# Nanobody substitutions against a Sutterellaceae UPF0033 protein

The target is a UPF0033 domain-containing protein from Sutterellaceae.

Target sequence: MLDLRGMACPLPVLRTKKALAKKAAGDVVEVLTDDPHAVPDIRLFCEQSGHILVAQEMQADGKTTKHVVKHRP

Starting nanobody, numbered sequentially along the chain: QVQLVESGGGSVQAGGSLRLSCAASGTTSRLVAMGWFRQAPGKEREGVAALYTASGSTYYADSVKGRFTVSLDNAKNTVYLQMNSLKPEDTALYYCAAGRGFSDDILDTGSFDYWGQGTQVTVSA

The two are predicted to dock like this:
């Protein structure tokens, strides 16, 4: 679980990218963000990189989004 | 293959306004960032304003904050630079730029992969 709450664009994407660089194909990284910009930015990053965006789920607090990203094959 | 075509440059008196446009064509679905740079004679090219295309987050050089506004029309793949309260020191060749990656410093030239040919802005006293 990578907690990136309190970080603004572009930091959530950059930290997610860094975390995935340390993973192997098929590994999953779960990321928490509260910057609304992170939702479209992480989606586009996954489209660009080939990583699989498994889910983007608003959490119970109505402010936090959990991103589930699977490292590309 | 992305092609960028700038327009809207010209000559104005200090205090005036201009609006630059940059139409992007080609494989634009992968673009992450778009922005504007400028280069005055004898100086290095510098970042002016830029945005991330997905979120719409905008960034400005300190020298233009409050005077310039960057915006994007996604339907037309066109980025704009509204330049108000122009000063003689804003005189430069203005370049549109587009990039495929996120960056620590979006106003760095290294953040961009594609460049237009430039449009001249001249501000007289």
């Amino acid at each position: 679980m990578l907690d990136l709450r309190g970080m603004a664009c572009p930091l959530p994407v950059l930290r997610t990218k860094k975390a995935l660089a340390k993973k192997a194909a098929g590994d999953v990284v779960e990321v928490l963000t509260d910057d609304p910009h992170a939702v479209p930015d992480i989606r586009l990053f996954c489209e660009q990189s080939g990583h699989i965006l498994v889910a983007q789920e608003m959490q119970a607090d109505g402010k936090t989004t959990k991103h589930v990203v699977k490292h590309r094959p | 293959q992305v092609q960028l075509v700038e327009s809207g440059g010209g000559s104005v008196q200090a205090g005036g306004s201009l609006r630059l446009s940059c139409a992007a064509s080609g494989t634009t679905s992968r673009l992450v960032a778009m922005g504007w740079f400028r280069q005055a004679p004898g100086k290095e090219r510098e970042g002016v304003a830029a945005l991330y295309t997905a979120s719409g987050s905008t960034y400005y050089a300190d020298s233009v904050k409050g005077r310039f506004t960057v915006s994007l029309d996604n339907a037309k793949n066109t980025v704009y630079l509204q330049m108000n309260s122009l000063k003689p020191e804003d005189t430069a060749l203005y370049y549109c730029a587009a990039g495929r990656g996120f960056s620590d410093d979006i106003l760095d030239t290294g953040s961009f992969d594609y460049w237009g040919q430039g449009t001249q802005v001249t501000v007289s006293a």

All structures and binding outcomes here are computed predictions rather than measurements.

## 1. Positions 59 and 102

The first design changes the nanobody's tyrosine 59 to phenylalanine and phenylalanine 102 to valine. Tyr59 (CDR2) hydrogen-bonds to the backbone of target Cys9, and Phe102 (CDR3) rests against target Val13, Asp41 and Phe45. The pair is predicted to be damaging. No reliable binding mode emerges, perhaps because a hydroxyl and a large hydrophobic ring are lost together.

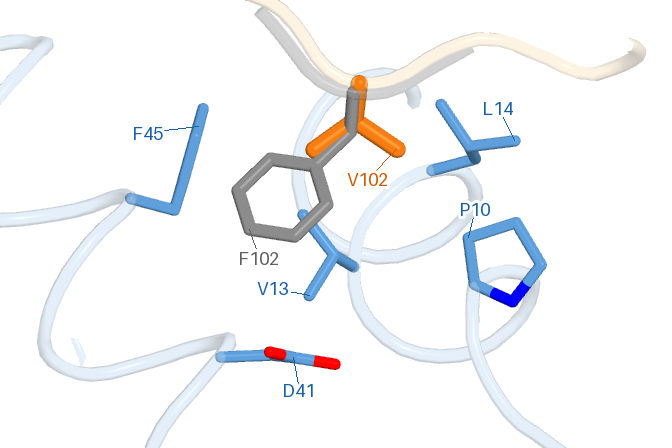
Phenylalanine 102 to valine, overlaid on the earlier pose near target Val13, Asp41 and Phe45, with the old side chain gray, the new orange and target residues blue. These views use one predicted model apiece and draw its polar contacts as dashes; the text goes by what most predictions agree on, which may be fewer bonds.

## 2. Positions 54 and 57

Within CDR2, alanine 54 to valine accompanies serine 57 to alanine. Ala54 lies against target Pro40 and Leu44, while Ser57 hydrogen-bonds to target His37. This combination is predicted to be damaging. Its placement is uncertain; valine's branched side chain may crowd a space suited to a methyl group.

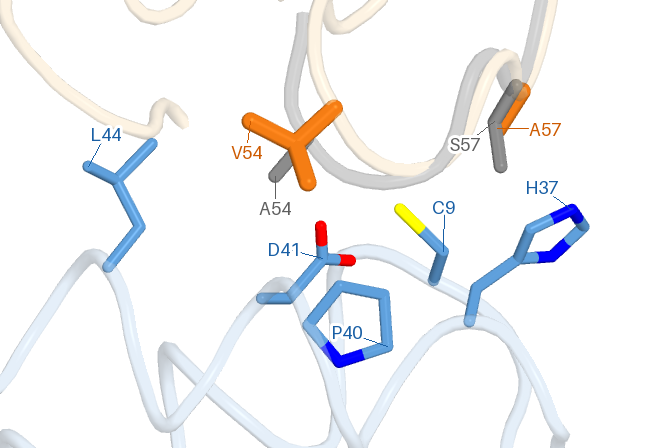
Alanine 54 to valine and serine 57 to alanine, near target His37, Pro40 and Leu44.

## 3. Positions 31 and 55

Next come leucine 31 to alanine and serine 55 to asparagine. Leu31 (CDR1) grazes target Leu44 and Gln48; Ser55 (CDR2) contacts target His37 and hydrogen-bonds to target Asp41. The predicted effect is damaging. The nanobody finds no convincing position, possibly because asparagine cannot reproduce the short hydroxyl's bonding geometry.

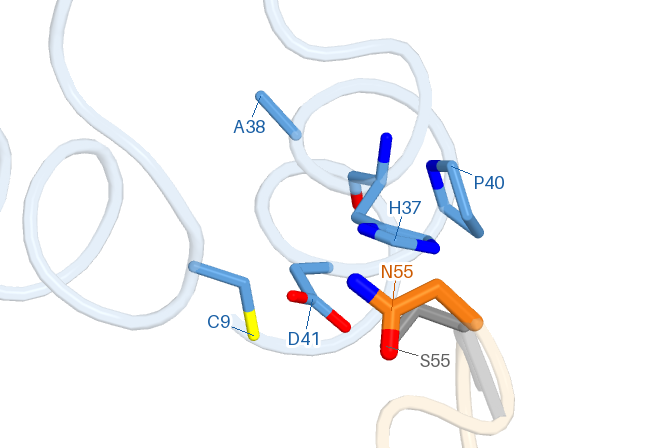
Serine 55 to asparagine, overlaid on the earlier pose near target His37 and Asp41.

## 4. Positions 29 and 102

Serine 29 to threonine is paired with phenylalanine 102 to leucine. Ser29 (CDR1) only brushes target Leu44, whereas Phe102 spans target Val13, Asp41 and Phe45. Together they are predicted to be damaging, leaving no dependable pose. Leucine is hydrophobic but may lack the ring's reach and flat face.

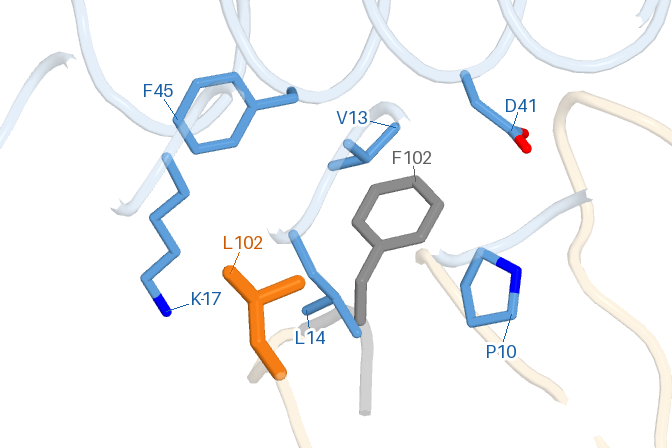
Phenylalanine 102 to leucine, overlaid on the earlier pose near target Val13 and Phe45.

## 5. Positions 55 and 102

Serine 55 to aspartate now joins phenylalanine 102 to leucine. Both original residues touch target Asp41. The result is predicted to be damaging, and the complex is poorly defined. Aspartate would bring a negative charge close to that carboxylate, plausibly adding repulsion to the loss of the ring.

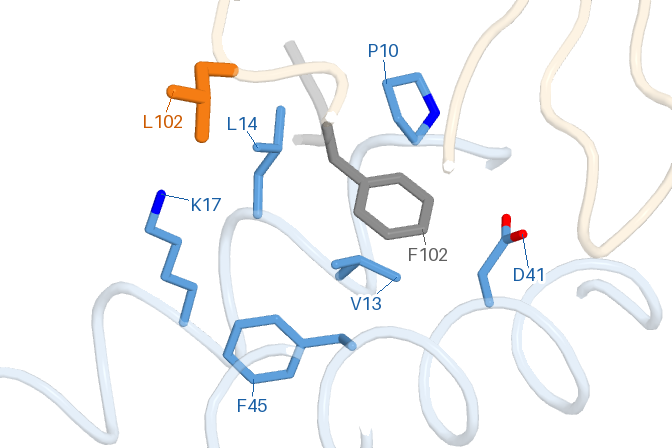
Phenylalanine 102 to leucine, overlaid on the earlier pose near target Asp41 and Phe45.

## 6. Positions 55 and 57

This design combines serine 55 to asparagine with serine 57 to isoleucine. Both serines meet target His37. Replacing them is predicted to be damaging. No trustworthy arrangement appears, suggesting limited room for larger side chains beside the histidine.

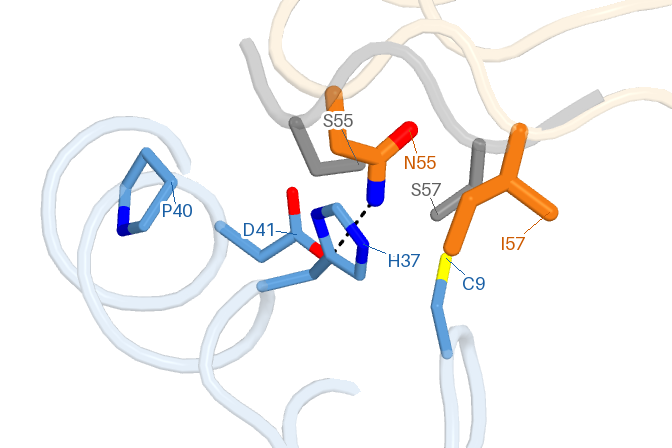
Serine 55 to asparagine and serine 57 to isoleucine, near target His37 and Asp41.

## 7. Positions 30 and 55

The substitutions are arginine 30 to aspartate and serine 55 to glycine. Arg30 (CDR1) hydrogen-bonds to the backbone of target Glu47 and, through its own backbone, to target Gln48; Ser55 bonds to target Asp41. The prediction is a damaging change, without a credible pose. Glycine removes the hydroxyl, and aspartate may be unwelcome near Glu47.

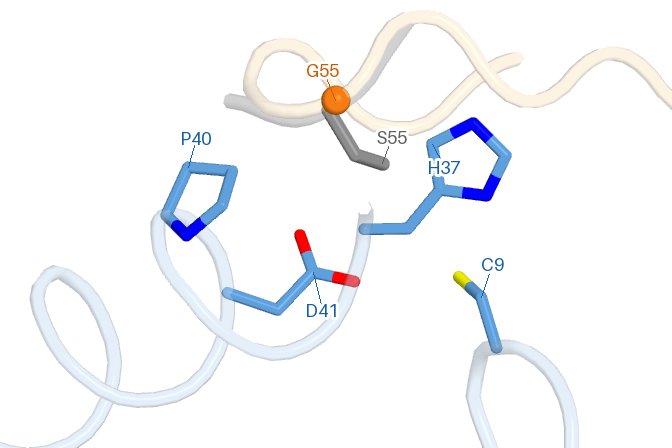
Serine 55 to glycine, overlaid on the earlier pose near target His37 and Asp41.

## 8. Positions 57 and 104

Serine 57 to alanine returns alongside aspartate 104 to glutamate. Ser57 hydrogen-bonds to target His37, and Asp104 (CDR3) scarcely reaches target Leu14. The pair is predicted to be advantageous and replaces the starting nanobody as the working design.

Ala57 nestles against target Cys9 and His37, while Glu104 and Phe102 both pack against target Leu14. A methyl group at 57 and glutamate's extra methylene may improve nonpolar contact, although their contributions cannot be separated. The result also casts suspicion on Val54 in design 2.

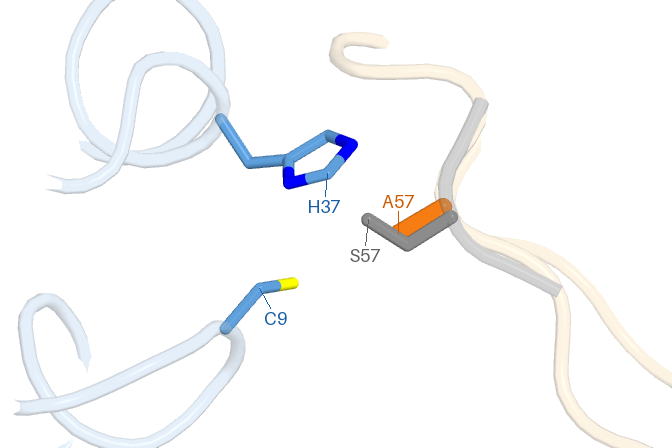
Serine 57 to alanine, beside target Cys9 and His37.

## 9. Positions 57 and 59

Alanine 57 to glutamine is tested with tyrosine 59 to isoleucine. Ala57 touches target Cys9 and His37, and Tyr59 bonds to the Cys9 backbone. These substitutions are predicted to be damaging. The binding mode becomes unclear: glutamine may be too long, and isoleucine's side chain cannot hydrogen-bond.

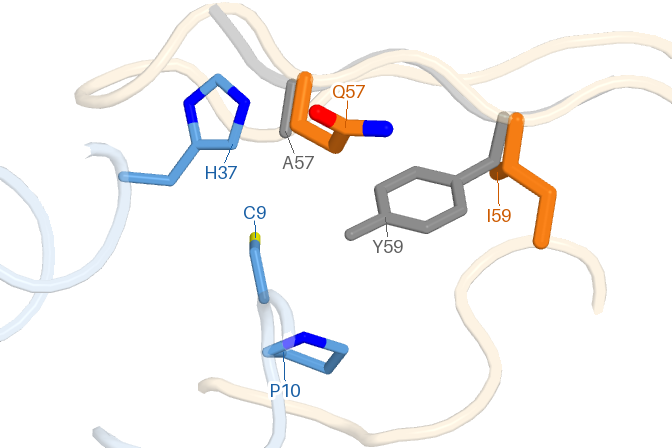
Alanine 57 to glutamine and tyrosine 59 to isoleucine, near target Cys9, Pro10 and His37.

## 10. Positions 30 and 112

Here arginine 30 to serine accompanies phenylalanine 112 to methionine. In the working design, Arg30 leans on target Gln48, and Phe112 (CDR3) has no persistent target contact. The change is predicted to be advantageous, and both substitutions are carried forward. Ser30 only skims Gln48 and Met112 makes no lasting contact, so the contacts do not explain the gain.

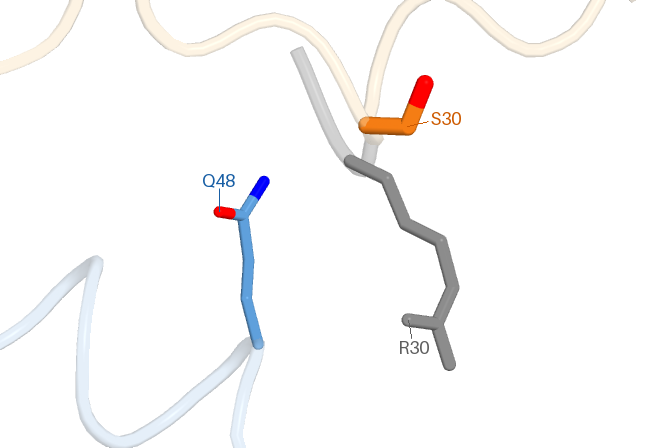
Arginine 30 to serine, beside target Gln48.

## 11. Positions 55 and 59

Serine 55 to arginine is combined with tyrosine 59 to leucine. Ser55 touches target His37 and now bonds to target Asp41 through both side chain and backbone; Tyr59 packs and hydrogen-bonds at target Cys9. The outcome is predicted to be severely damaging.

The nanobody shifts. Arg55 contacts target Cys9 and His37 and forms a salt bridge with target Asp35, while Leu59 disengages. Arg100 and Phe102 gain contacts, but Ser29, Tyr52 and Ala54 lose theirs with target Gln48, Cys9 and Pro40, respectively. The new salt bridge apparently cannot compensate for the disrupted fit.

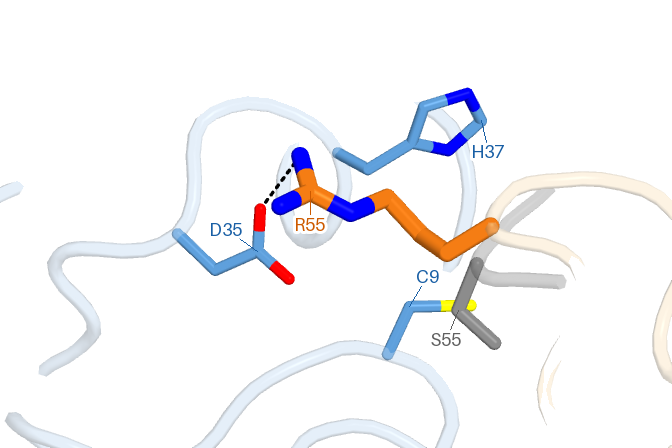
Serine 55 to arginine near target Cys9, Asp35 and His37, with the old nanobody overlaid on the new pose.

## 12. Positions 32 and 55

This design introduces valine 32 to phenylalanine and serine 55 to asparagine. Val32 (CDR1) lightly touches target Leu44 and Gln48, while Ser55 holds target Asp41. A strongly damaging effect is predicted, with no settled pose. Either the bulky ring or the altered bonding at 55 could be responsible.

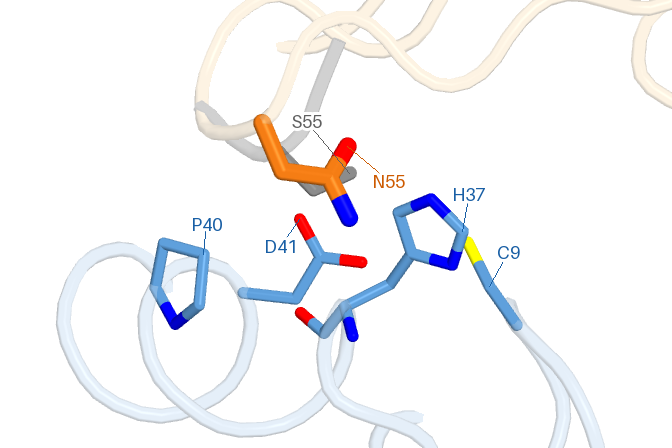
Serine 55 to asparagine, overlaid on the earlier pose near target His37, Pro40 and Asp41.

## 13. Positions 30 and 59

Serine 30 to threonine comes with tyrosine 59 to leucine. Ser30 skims target Gln48, and Tyr59 engages target Cys9. The design is predicted to be damaging.

Thr30 gains a backbone hydrogen bond to Gln48, and Phe102 reaches target Leu44. However, Ser29 and Ser55 lose their backbone bonds to target Gln48 and Asp41, and Leu59 has no stable contact. Losing the tyrosine's hold on Cys9 is a likely contributor.

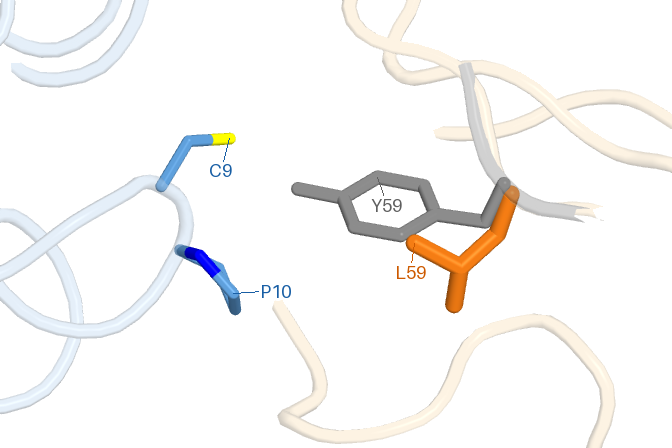
Tyrosine 59 to leucine, near target Cys9 and Pro10.

## 14. Positions 55 and 103

The next pair is serine 55 to threonine and serine 103 to glycine. Ser55 sits against target His37 and Asp41; Ser103 (CDR3) grazes target Pro10 and Leu14. It is predicted to be highly damaging, and no reliable complex forms. Threonine keeps the hydroxyl, but its methyl group may not fit, or glycine may loosen CDR3.

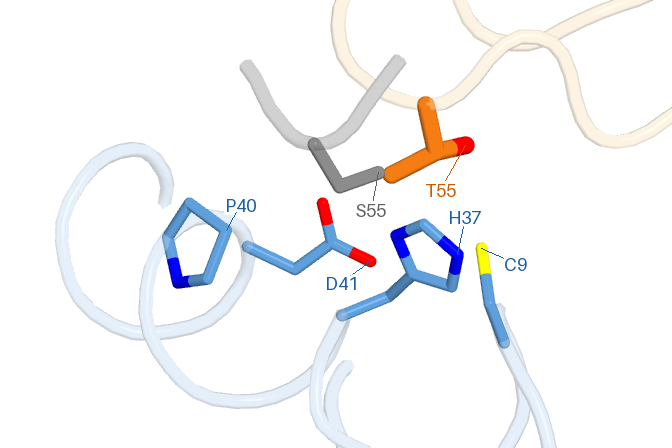
Serine 55 to threonine, near target His37 and Asp41.

## 15. Positions 103 and 111

Both substitutions lie in CDR3: serine 103 to valine and serine 111 to asparagine. Ser103 brushes target Pro10 and Leu14, while Ser111 lacks a consistent target contact. They are predicted to be advantageous and enter the working design. Contacts are essentially unchanged and offer no explanation, though valine may suit its nonpolar neighbors.

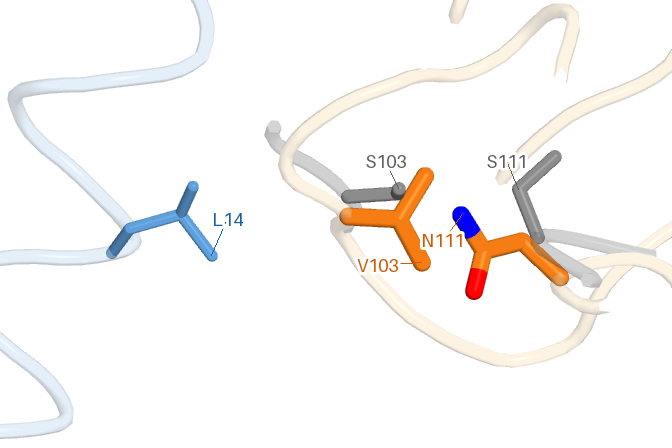
Serine 103 to valine and serine 111 to asparagine, with target Leu14.

## 16. Positions 31 and 52

Leucine 31 to isoleucine accompanies tyrosine 52 to phenylalanine. Leu31 has marginal contact with target Leu44 and Gln48, and Tyr52 (CDR2) lies against target Cys9 and Pro10. Though conservative, the pair is predicted to be severely damaging. The pose is unresolved; the tyrosine hydroxyl or leucine's shape may matter more than their contacts suggest.

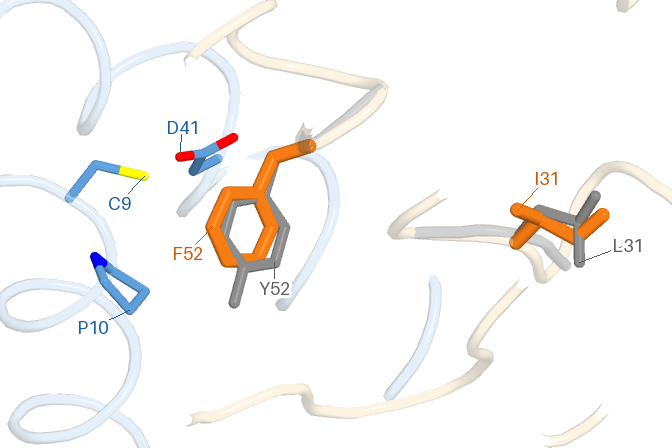
Tyrosine 52 to phenylalanine and leucine 31 to isoleucine, overlaid on the earlier pose near target Cys9, Pro10 and Asp41.

## 17. Positions 52 and 59

This design makes tyrosine 52 to isoleucine and tyrosine 59 to leucine. Both tyrosines contact target Cys9, and Tyr52 also touches target Pro10. Their replacement is predicted to be strongly damaging. No convincing pose remains, probably because shorter aliphatic side chains cannot cover this target loop or bond to its backbone.

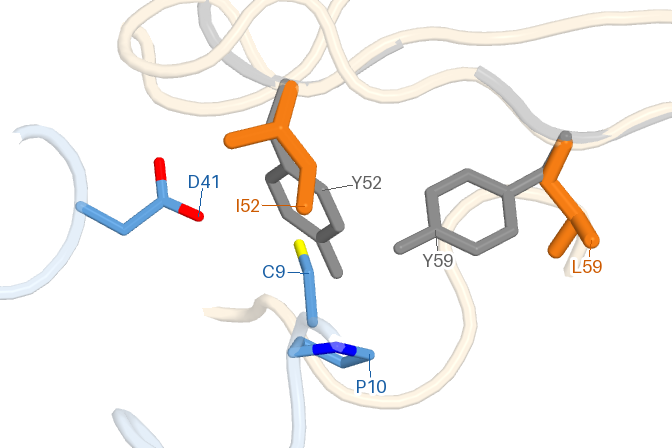
Tyrosine 52 to isoleucine and tyrosine 59 to leucine, overlaid on the earlier pose near target Cys9 and Pro10.

## What the predictions favor

Design 15 is the best overall, carrying Ser30, Ala57, Val103, Glu104, Asn111 and Met112. It is predicted to be far better than the start, with moderate confidence in its interface.

Final sequence: QVQLVESGGGSVQAGGSLRLSCAASGTTSSLVAMGWFRQAPGKEREGVAALYTASGATYYADSVKGRFTVSLDNAKNTVYLQMNSLKPEDTALYYCAAGRGFVEDILDTGNMDYWGQGTQVTVSA

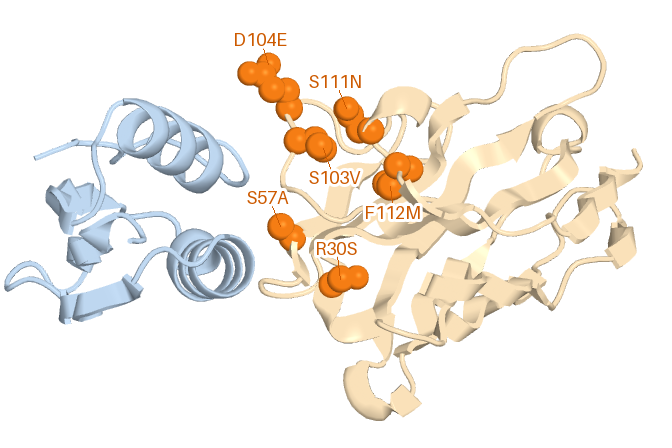
The final complex, with the target pale blue, the nanobody pale orange and substituted side chains as orange spheres.

Because substitutions come in pairs, individual preferences are inferences. The predictions favor nanobody tyrosines at 52 and 59 against the target's Cys9–Pro10 loop, and Phe102 across the helical surface at target Val13, Asp41 and Phe45. They favor small side chains between the tyrosines: Ala54 against target Pro40 and Leu44, Ser55 bonding to target Asp41, and Ala57 beside target Cys9 and His37. Glu104 adds packing on target Leu14, while Ser29 and Ser30 bond to target Gln48 through their backbones.

The changes to avoid are replacing any of those three aromatic residues, enlarging position 54 or 57, and altering Ser55, since every design that does so is predicted to be damaging.